Side-chain substitutions in a nanobody against translation initiation factor IF-1

The target is translation initiation factor IF-1 from Burkholderiaceae: MAKEELIELDGIVDEVLPDSRYRVTLDNGVVVGAYASGRMRKNHIRILAGDRVTLELSVYDLTKGRINFRHKDERAGGGAPRAPMRRR

The starting nanobody, numbered sequentially along its chain: QVQLQESGGGLVQPGGSLRLSCAASGFISSKDQLSWVRQAPGEGREWVSTINLRDGKRYYADSVEGRFTIARDNVKNTLYLLMDSLKSDDTAVYYCARFIEIDKFNYKPYWGQGTQVTVSS

This is the structural model for those sequences.
């Protein structure tokens, strides 16, 4: 099967760990290990404890996620492409 | 050895209620996370509810908010899912899950065998 279905869940970063790893509590209450996407690392996007992030999780491994977006100032009405879809 | 066993599933009419139980073996740490996850035929797994044992906070998927209640009996090592106002869309196999913290980055999931809930229209 060529495609892998990824689910996207938002969460809050609890703790920054070495090597671009993070402990994240998802909005569904599950705590996962997370790592920054290569794009975020290449663009030097800093992720700090307390940041709201979007994670991609594989249906094969629901205990780990890849952070693909940081929602810092965009929750206050910025132009983030996905923020309107998650306005709760 | 970690073991989880669900029970309480069955056939129910729309609008009815069920209580699912999940008996856990062994000691459950305050660092553990206990969840209910369901899977309808031909679908992927859908998260339903979580209780975080560190702070006692309870979380629900939007699809079940206000209708389902997660609860835990600390003495009996049993997790419950109280389901009210059941709809045909709630038909699924319901699994309990336990996420054990290995370290700050790694968590190990354990799953029960599942219990079938069928809401006939």
């Amino acid at each position: 099967m060529a495609k892998e279905e990824l689910i996207e869940l938002d969460g809050i970063v609890d703790e920054v760990l070495p090597d671009s790893r993070y402990r994240v509590t998802l909005d569904n209450g599950v705590v996962v290990g997370a790592y920054a996407s290569g794009r975020m690392r290449k663009n030097h996007i800093r992720i700090l404890a307390g940041d709201r992030v979007t994670l991609e999780l594989s249906v094969y491994d629901l205990t780990k996620g890849r952070i693909n977006f940081r929602h810092k100032d965009e929750r206050a009405g910025g132009g983030a492409p996905r923020a309107p879809m998650r306005r709760r | 050895q970690v073991q989880l066993q669900e029970s309480g599933g069955g056939l129910v009419q729309p609008g009815g209620s069920l209580r699912l139980s999940c008996a856990a073996s062994g000691f459950i740490s305050s660092k553990d996370q206990l969840s209910w996850v369901r899977q309808a035929p031909g679908e992927g797994r859908e998260w339903v509810s979580t209780i975080n044992l560190r702070d006692g906070k309870r979380y629900y998927a939007d699809s079940v908010e206000g209708r389902f209640t997660i609860a835990r009996d600390n003495v009996k090592n049993t997790l419950y899912l109280l389901m009210d106002s059941l709809k045909s869309d709630d038909t699924a196999v319901y699994y309990c899950a336990r996420f054990i913290e290995i370290d700050k980055f790694n968590y190990k999931p354990y799953w029960g065998q599942g219990t079938q809930v069928t809401v006939s229209s």

Nothing here rests on measured binding; every structure and outcome is a prediction.

1. Y107M improved predicted binding. In the nanobody's CDR3, Tyr107 had hydrogen-bonded to target Arg23 and rested against Val31, Val32 and Thr63. Methionine kept the Val31 and Thr63 contacts, while binder Gln33 gained a hydrogen bond to the backbone of target Gly29. The tyrosine's hydrogen bond therefore seemed dispensable, with a flexible, nonpolar side chain enough for this patch. This candidate became the parent sequence.

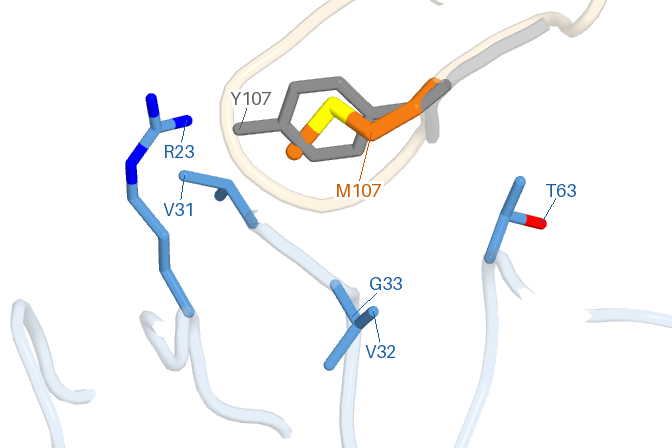
Y107M beside target Arg23, Val31, Val32 and Thr63, with the old side chain in gray, the new one in orange and target residues in blue. In every panel, a dashed line is a polar contact in that particular model; a bond that most other predictions lack is treated as absent in the text.

2. With D103W, computed binding went down sharply. Asp103 in CDR3 had only grazed target Arg23, and the tryptophan variant could not be placed reliably on the target. So slight a contact does not explain the loss, although a bulky ring in place of a small acid may have disturbed the loop. The parent sequence was kept.

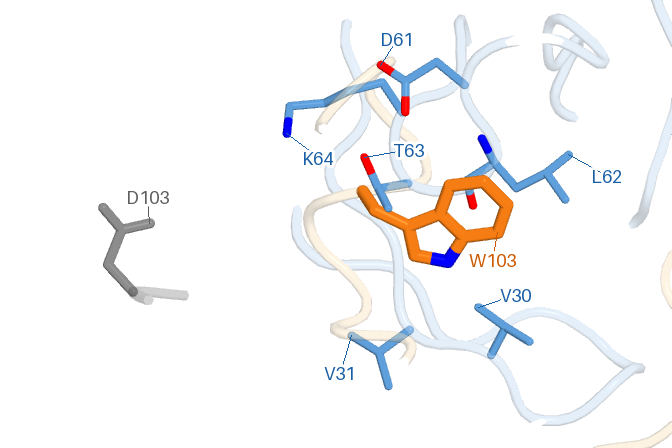
D103W laid onto the parent's pose, with target Val30, Val31 and Asp61 through Lys64.

3. F99Y/D103E was far inferior by the score and was dropped. In CDR3, Phe99 had leaned on target Thr63, and Asp103 had sat at the edge of target Arg23. Both substitutions are conservative, adding a hydroxyl and a methylene respectively, yet no dependable model of the complex emerged. Because they came together, neither can be blamed alone.

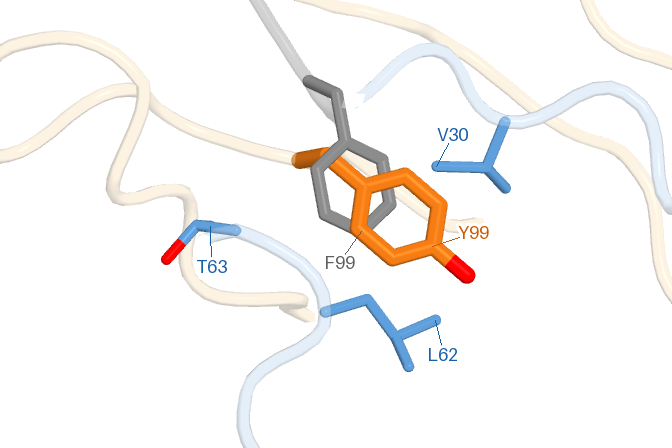
The F99Y substitution near target Val30, Leu62 and Thr63.

4. F105M brought a large predicted loss. Phe105 in CDR3 had nestled among target Leu17, Arg21, Gly33, Ala34, Tyr35 and Lys64, whereas the methionine candidate had no clear binding mode. A flat, rigid ring can lie closely over small strand residues such as glycine and alanine, and a flexible chain probably could not reproduce that fit. Phe105 stayed.

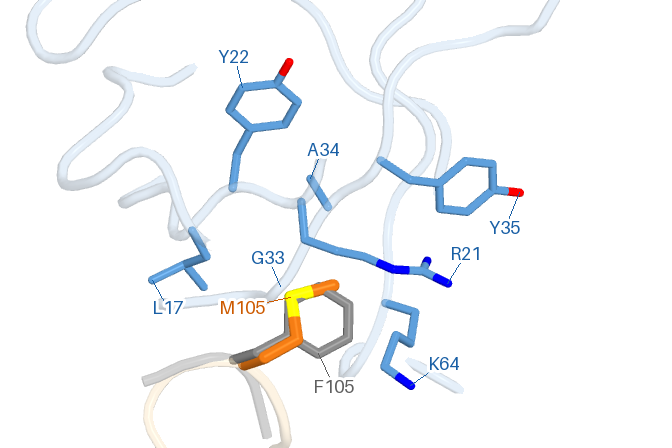
F105M among target Leu17, Arg21, Gly33, Ala34, Tyr35 and Lys64.

5. Predicted binding was greatly reduced by Q33W/M107A, and the pair was discarded. Gln33 in CDR1 had hydrogen-bonded to the target backbone at Gly29 and Val31 while touching Val30 and Val31, and binder Met107 had covered target Val31 and Thr63. The candidate's placement was uncertain. Tryptophan lacks glutamine's amide and alanine lacks methionine's reach, so either substitution, or both, could have been responsible.

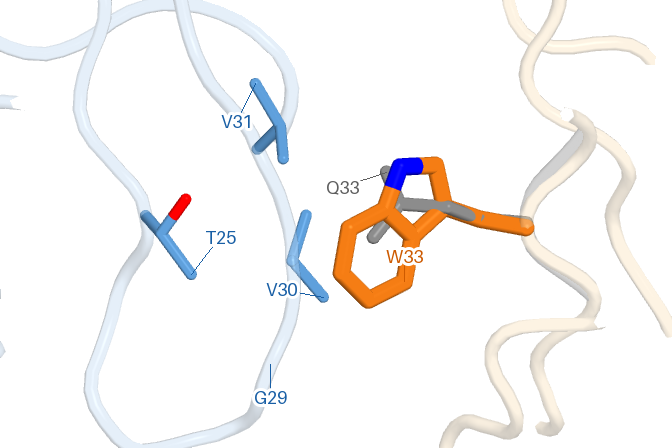
Q33W superimposed on the parent's pose, with target Thr25, Gly29, Val30 and Val31.

6. N106D/P109T was inferior to the parent sequence by the score and was not carried forward. In CDR3, Asn106 had formed a hydrogen bond with target Lys64, and Pro109 had lain against target Thr63. An aspartate might be expected to pair with lysine, but the modelled complex was too uncertain to show such a bridge. Its effect also could not be separated from that of replacing the rigid proline.

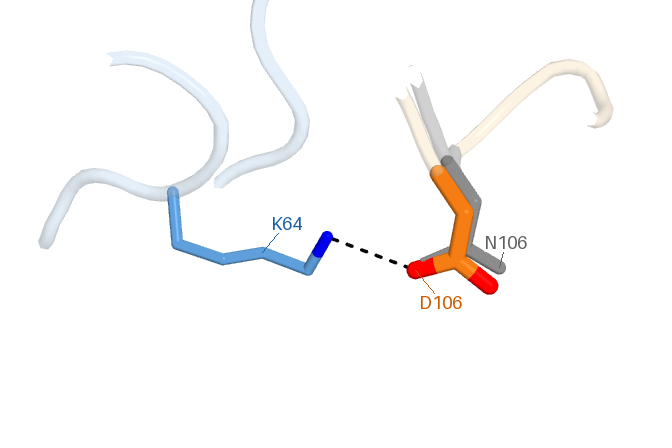
The N106D substitution next to target Lys64.

7. E101Y reduced predicted binding. Glu101 in CDR3 had made a salt bridge with target Arg23, and with tyrosine there the nanobody had no well-defined position. An aromatic ring can stack against arginine, but that apparently did not substitute for the charge pair. The glutamate was retained.

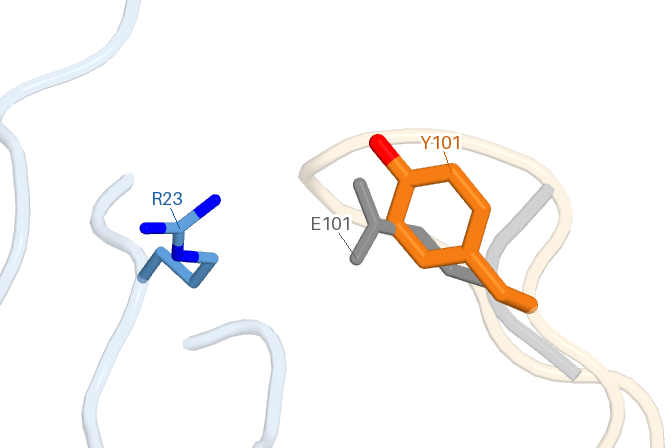
E101Y alongside target Arg23.

8. Computed binding went down steeply with F105Y. The parent's Phe105 had occupied the target surface around Leu17, Arg21, Gly33 and Ala34, and the tyrosine version yielded no trustworthy arrangement. The only chemical difference is a hydroxyl, which suggests that the site lacked either room or a hydrogen-bond partner for it. The parent sequence stood.

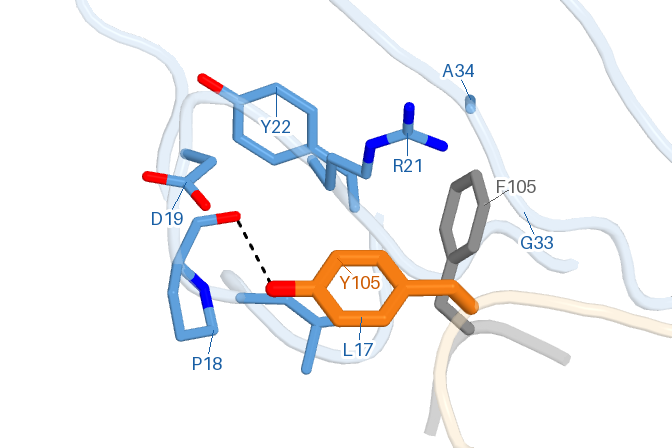
F105Y with target Leu17, Pro18, Asp19, Arg21, Gly33 and Ala34.

9. E101D gave a large predicted loss and was set aside. Aspartate preserved the charge that binder Glu101 had used to pair with target Arg23, but the complex could no longer be modelled with confidence. Being one methylene shorter, it may have failed to reach the arginine with suitable geometry. Negative charge alone was evidently not enough.

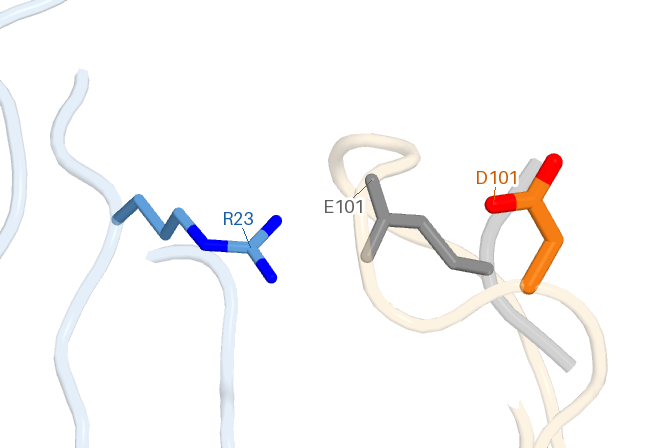
E101D overlaid on the parent's pose, near target Arg23.

10. Q33M was far inferior by the score. Methionine is about the size of glutamine but cannot replace the hydrogen bonds from binder Gln33 to the backbone of target Gly29 and Val31, and no convincing complex was predicted. Unlike the fifth candidate, this one isolated position 33, and it pointed to the amide as the important feature. Gln33 remained.

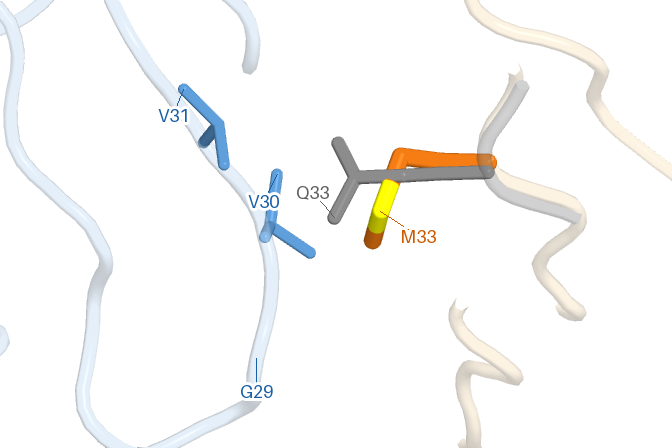
Q33M placed on the parent's pose, beside target Gly29, Val30 and Val31.

11. With F99L/P109L, computed binding went up. Both original CDR3 residues had rested on target Thr63. The two leucines made only glancing contacts with target Leu62 and Thr63, with Leu99 also near Val30 and Leu109 near Tyr60, and binder Gln33 lost its hydrogen bond to target Gly29. These contacts do not account for the gain, and this candidate did not separate the two substitutions. Both entered the parent sequence.

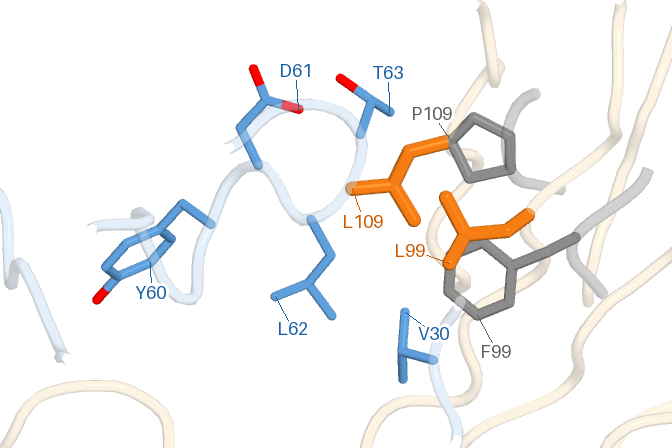
F99L/P109L with target Val30 and Tyr60 through Thr63.

12. K104P greatly reduced predicted binding. Lys104 in CDR3 had lain along target Glu15 and Leu17, forming a salt bridge with Glu15 and a hydrogen bond from its own backbone to target Arg23. Where the proline variant would sit was unresolved. Proline removes the charge and restricts the backbone, so it could have upset both interactions, and Lys104 was kept.

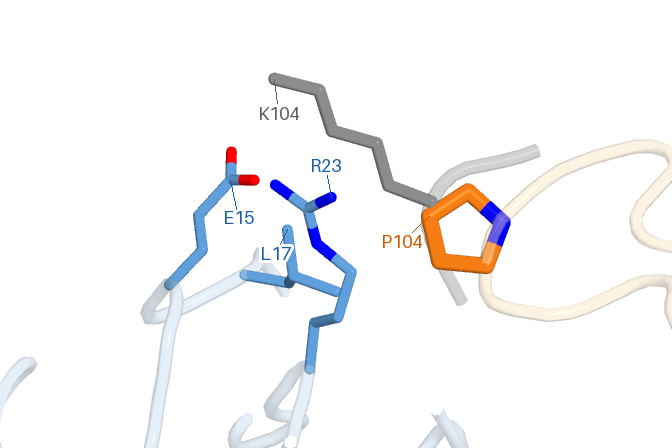
K104P near target Glu15, Leu17 and Arg23.

13. A large predicted loss followed F105N, which was rejected. In this parent, Phe105 had contacted target Leu17, Arg21, Gly33, Ala34 and Lys64. Small, polar asparagine presumably could not cover that surface, and the prediction settled on no reliable complex. Together with the methionine and tyrosine results, this suggested a preference for an unsubstituted aromatic ring.

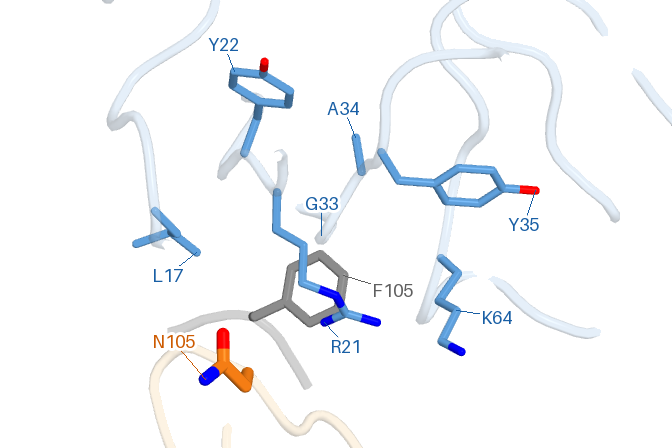
F105N amid target Leu17, Arg21, Gly33, Ala34 and Lys64.

14. S35P was superior by the score and joined the parent sequence. Ser35 in CDR1 had just brushed target Val30, and proline made a similarly faint contact with target Leu62. Direct contacts thus offer little explanation. Proline may have helped by stiffening the local backbone or by removing a hydroxyl near nonpolar target residues.

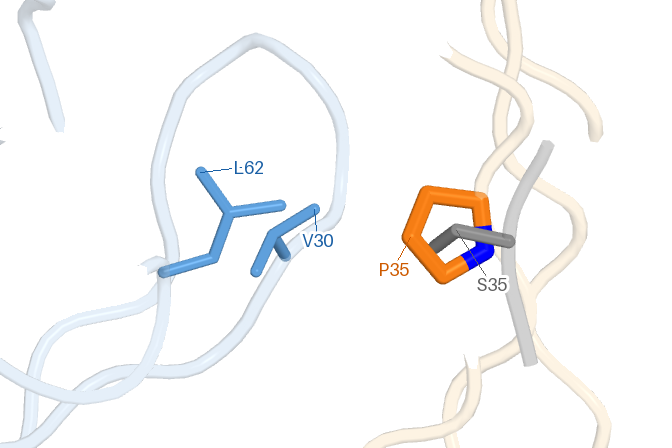
S35P with target Val30 and Leu62.

15. M107F left predicted binding essentially unchanged. Phenylalanine retained methionine's contacts with target Val31 and Thr63 and added Val32, without a clear benefit. Binder position 107 appeared to accept either large nonpolar side chain, and the parent sequence kept Met107.

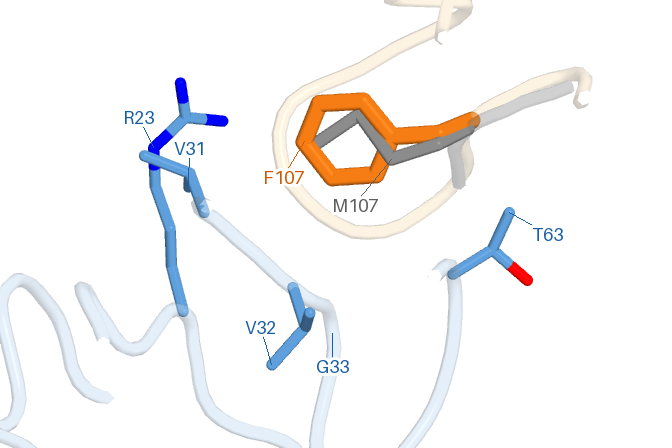
M107F beside target Arg23, Val31, Val32 and Thr63.

16. L99F, restoring the starting residue, produced a predicted gain and was carried forward. Leu99 by then sat against target Leu62 and Thr63, and phenylalanine reached Val30 as well. The nanobody shifted, so that its Pro35 met target Val30, its Thr50 met Gly29, and its Asn52 hydrogen-bonded to the Gly29 backbone. In exchange, binder Gln39 lost a hydrogen bond to target Tyr60, and binder Arg45 left target Val59 and Tyr60. The larger ring probably filled this nonpolar patch better. The result also hinted that P109L had driven the eleventh candidate's gain, though the background now included Pro35.

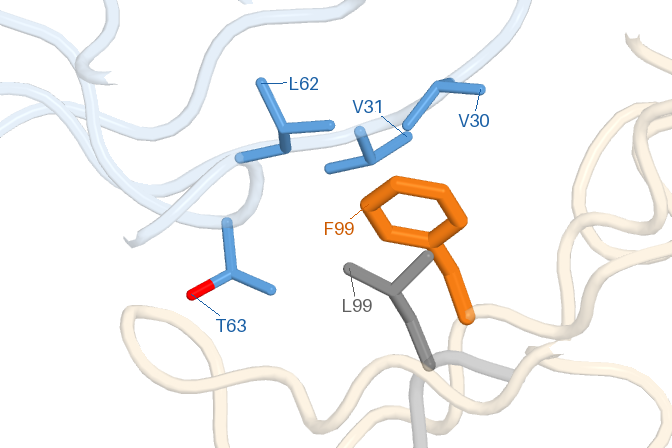
L99F with target Val30, Val31, Leu62 and Thr63.

17. L109A sent computed binding down. Leu109 in CDR3 had pressed against target Leu62, whereas alanine only skimmed Thr63. In CDR2, Thr50 gained a contact with target Val30, but Thr50 and Asn52 lost their hydrogen bonds to the target backbone at Asn28 and Gly29. The leucine pairing may have helped hold the nanobody in the orientation those bonds required, and Leu109 stayed.

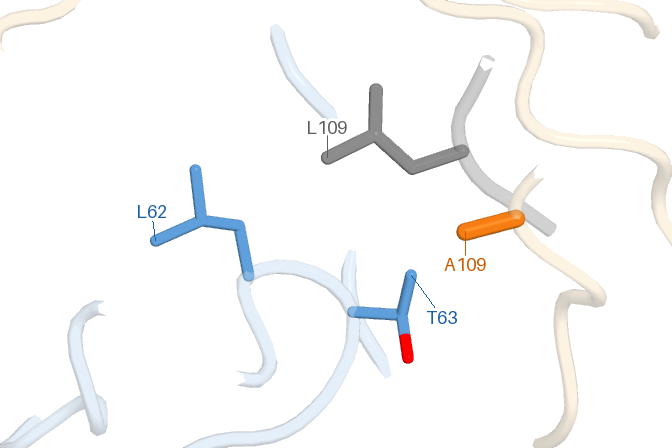
L109A near target Leu62 and Thr63.

The best design overall was the sixteenth candidate, which carried S35P/Y107M/P109L relative to the start. It was far superior to the starting nanobody by the score, and its interface was predicted with confidence.

Its sequence: QVQLQESGGGLVQPGGSLRLSCAASGFISSKDQLPWVRQAPGEGREWVSTINLRDGKRYYADSVEGRFTIARDNVKNTLYLLMDSLKSDDTAVYYCARFIEIDKFNMKLYWGQGTQVTVSS

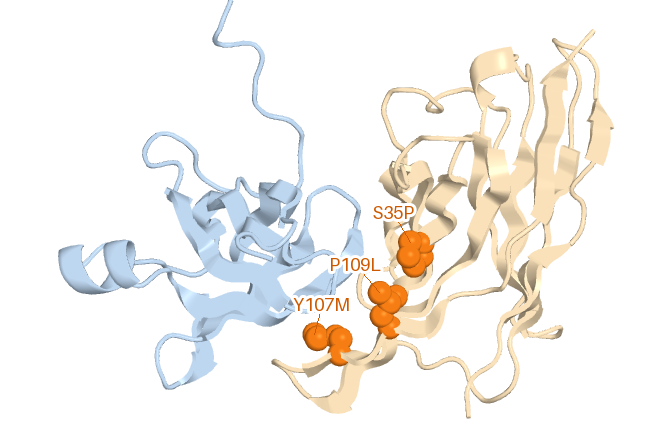
The whole final complex, with the target in pale blue, the nanobody in pale orange and the side chains changed by S35P/Y107M/P109L as orange spheres.

Against this target, the predictions favored a CDR3 that combined a closely fitted ring with complementary charges. Binder Phe105 lay over target Leu17, Arg21, Gly33, Ala34 and Lys64, while binder Glu101 and Lys104 paired with target Arg23 and Glu15. They also favored polar side chains able to bond to the target backbone from Asn28 to Val31, notably the amide of binder Gln33. Binder Thr50 and Asn52 bonded there too, but were never varied.

Around target Val30, Val31, Leu62 and Thr63, the preference was for nonpolar binder residues: phenylalanine at 99, methionine or phenylalanine at 107, leucine rather than alanine at 109, and proline at 35. The predictions argued against replacing Phe105, shortening or neutralizing Glu101, removing the Gln33 amide, or putting proline at 104 or tryptophan at 103. Even substitutions as conservative as F105Y and E101D carried large predicted losses.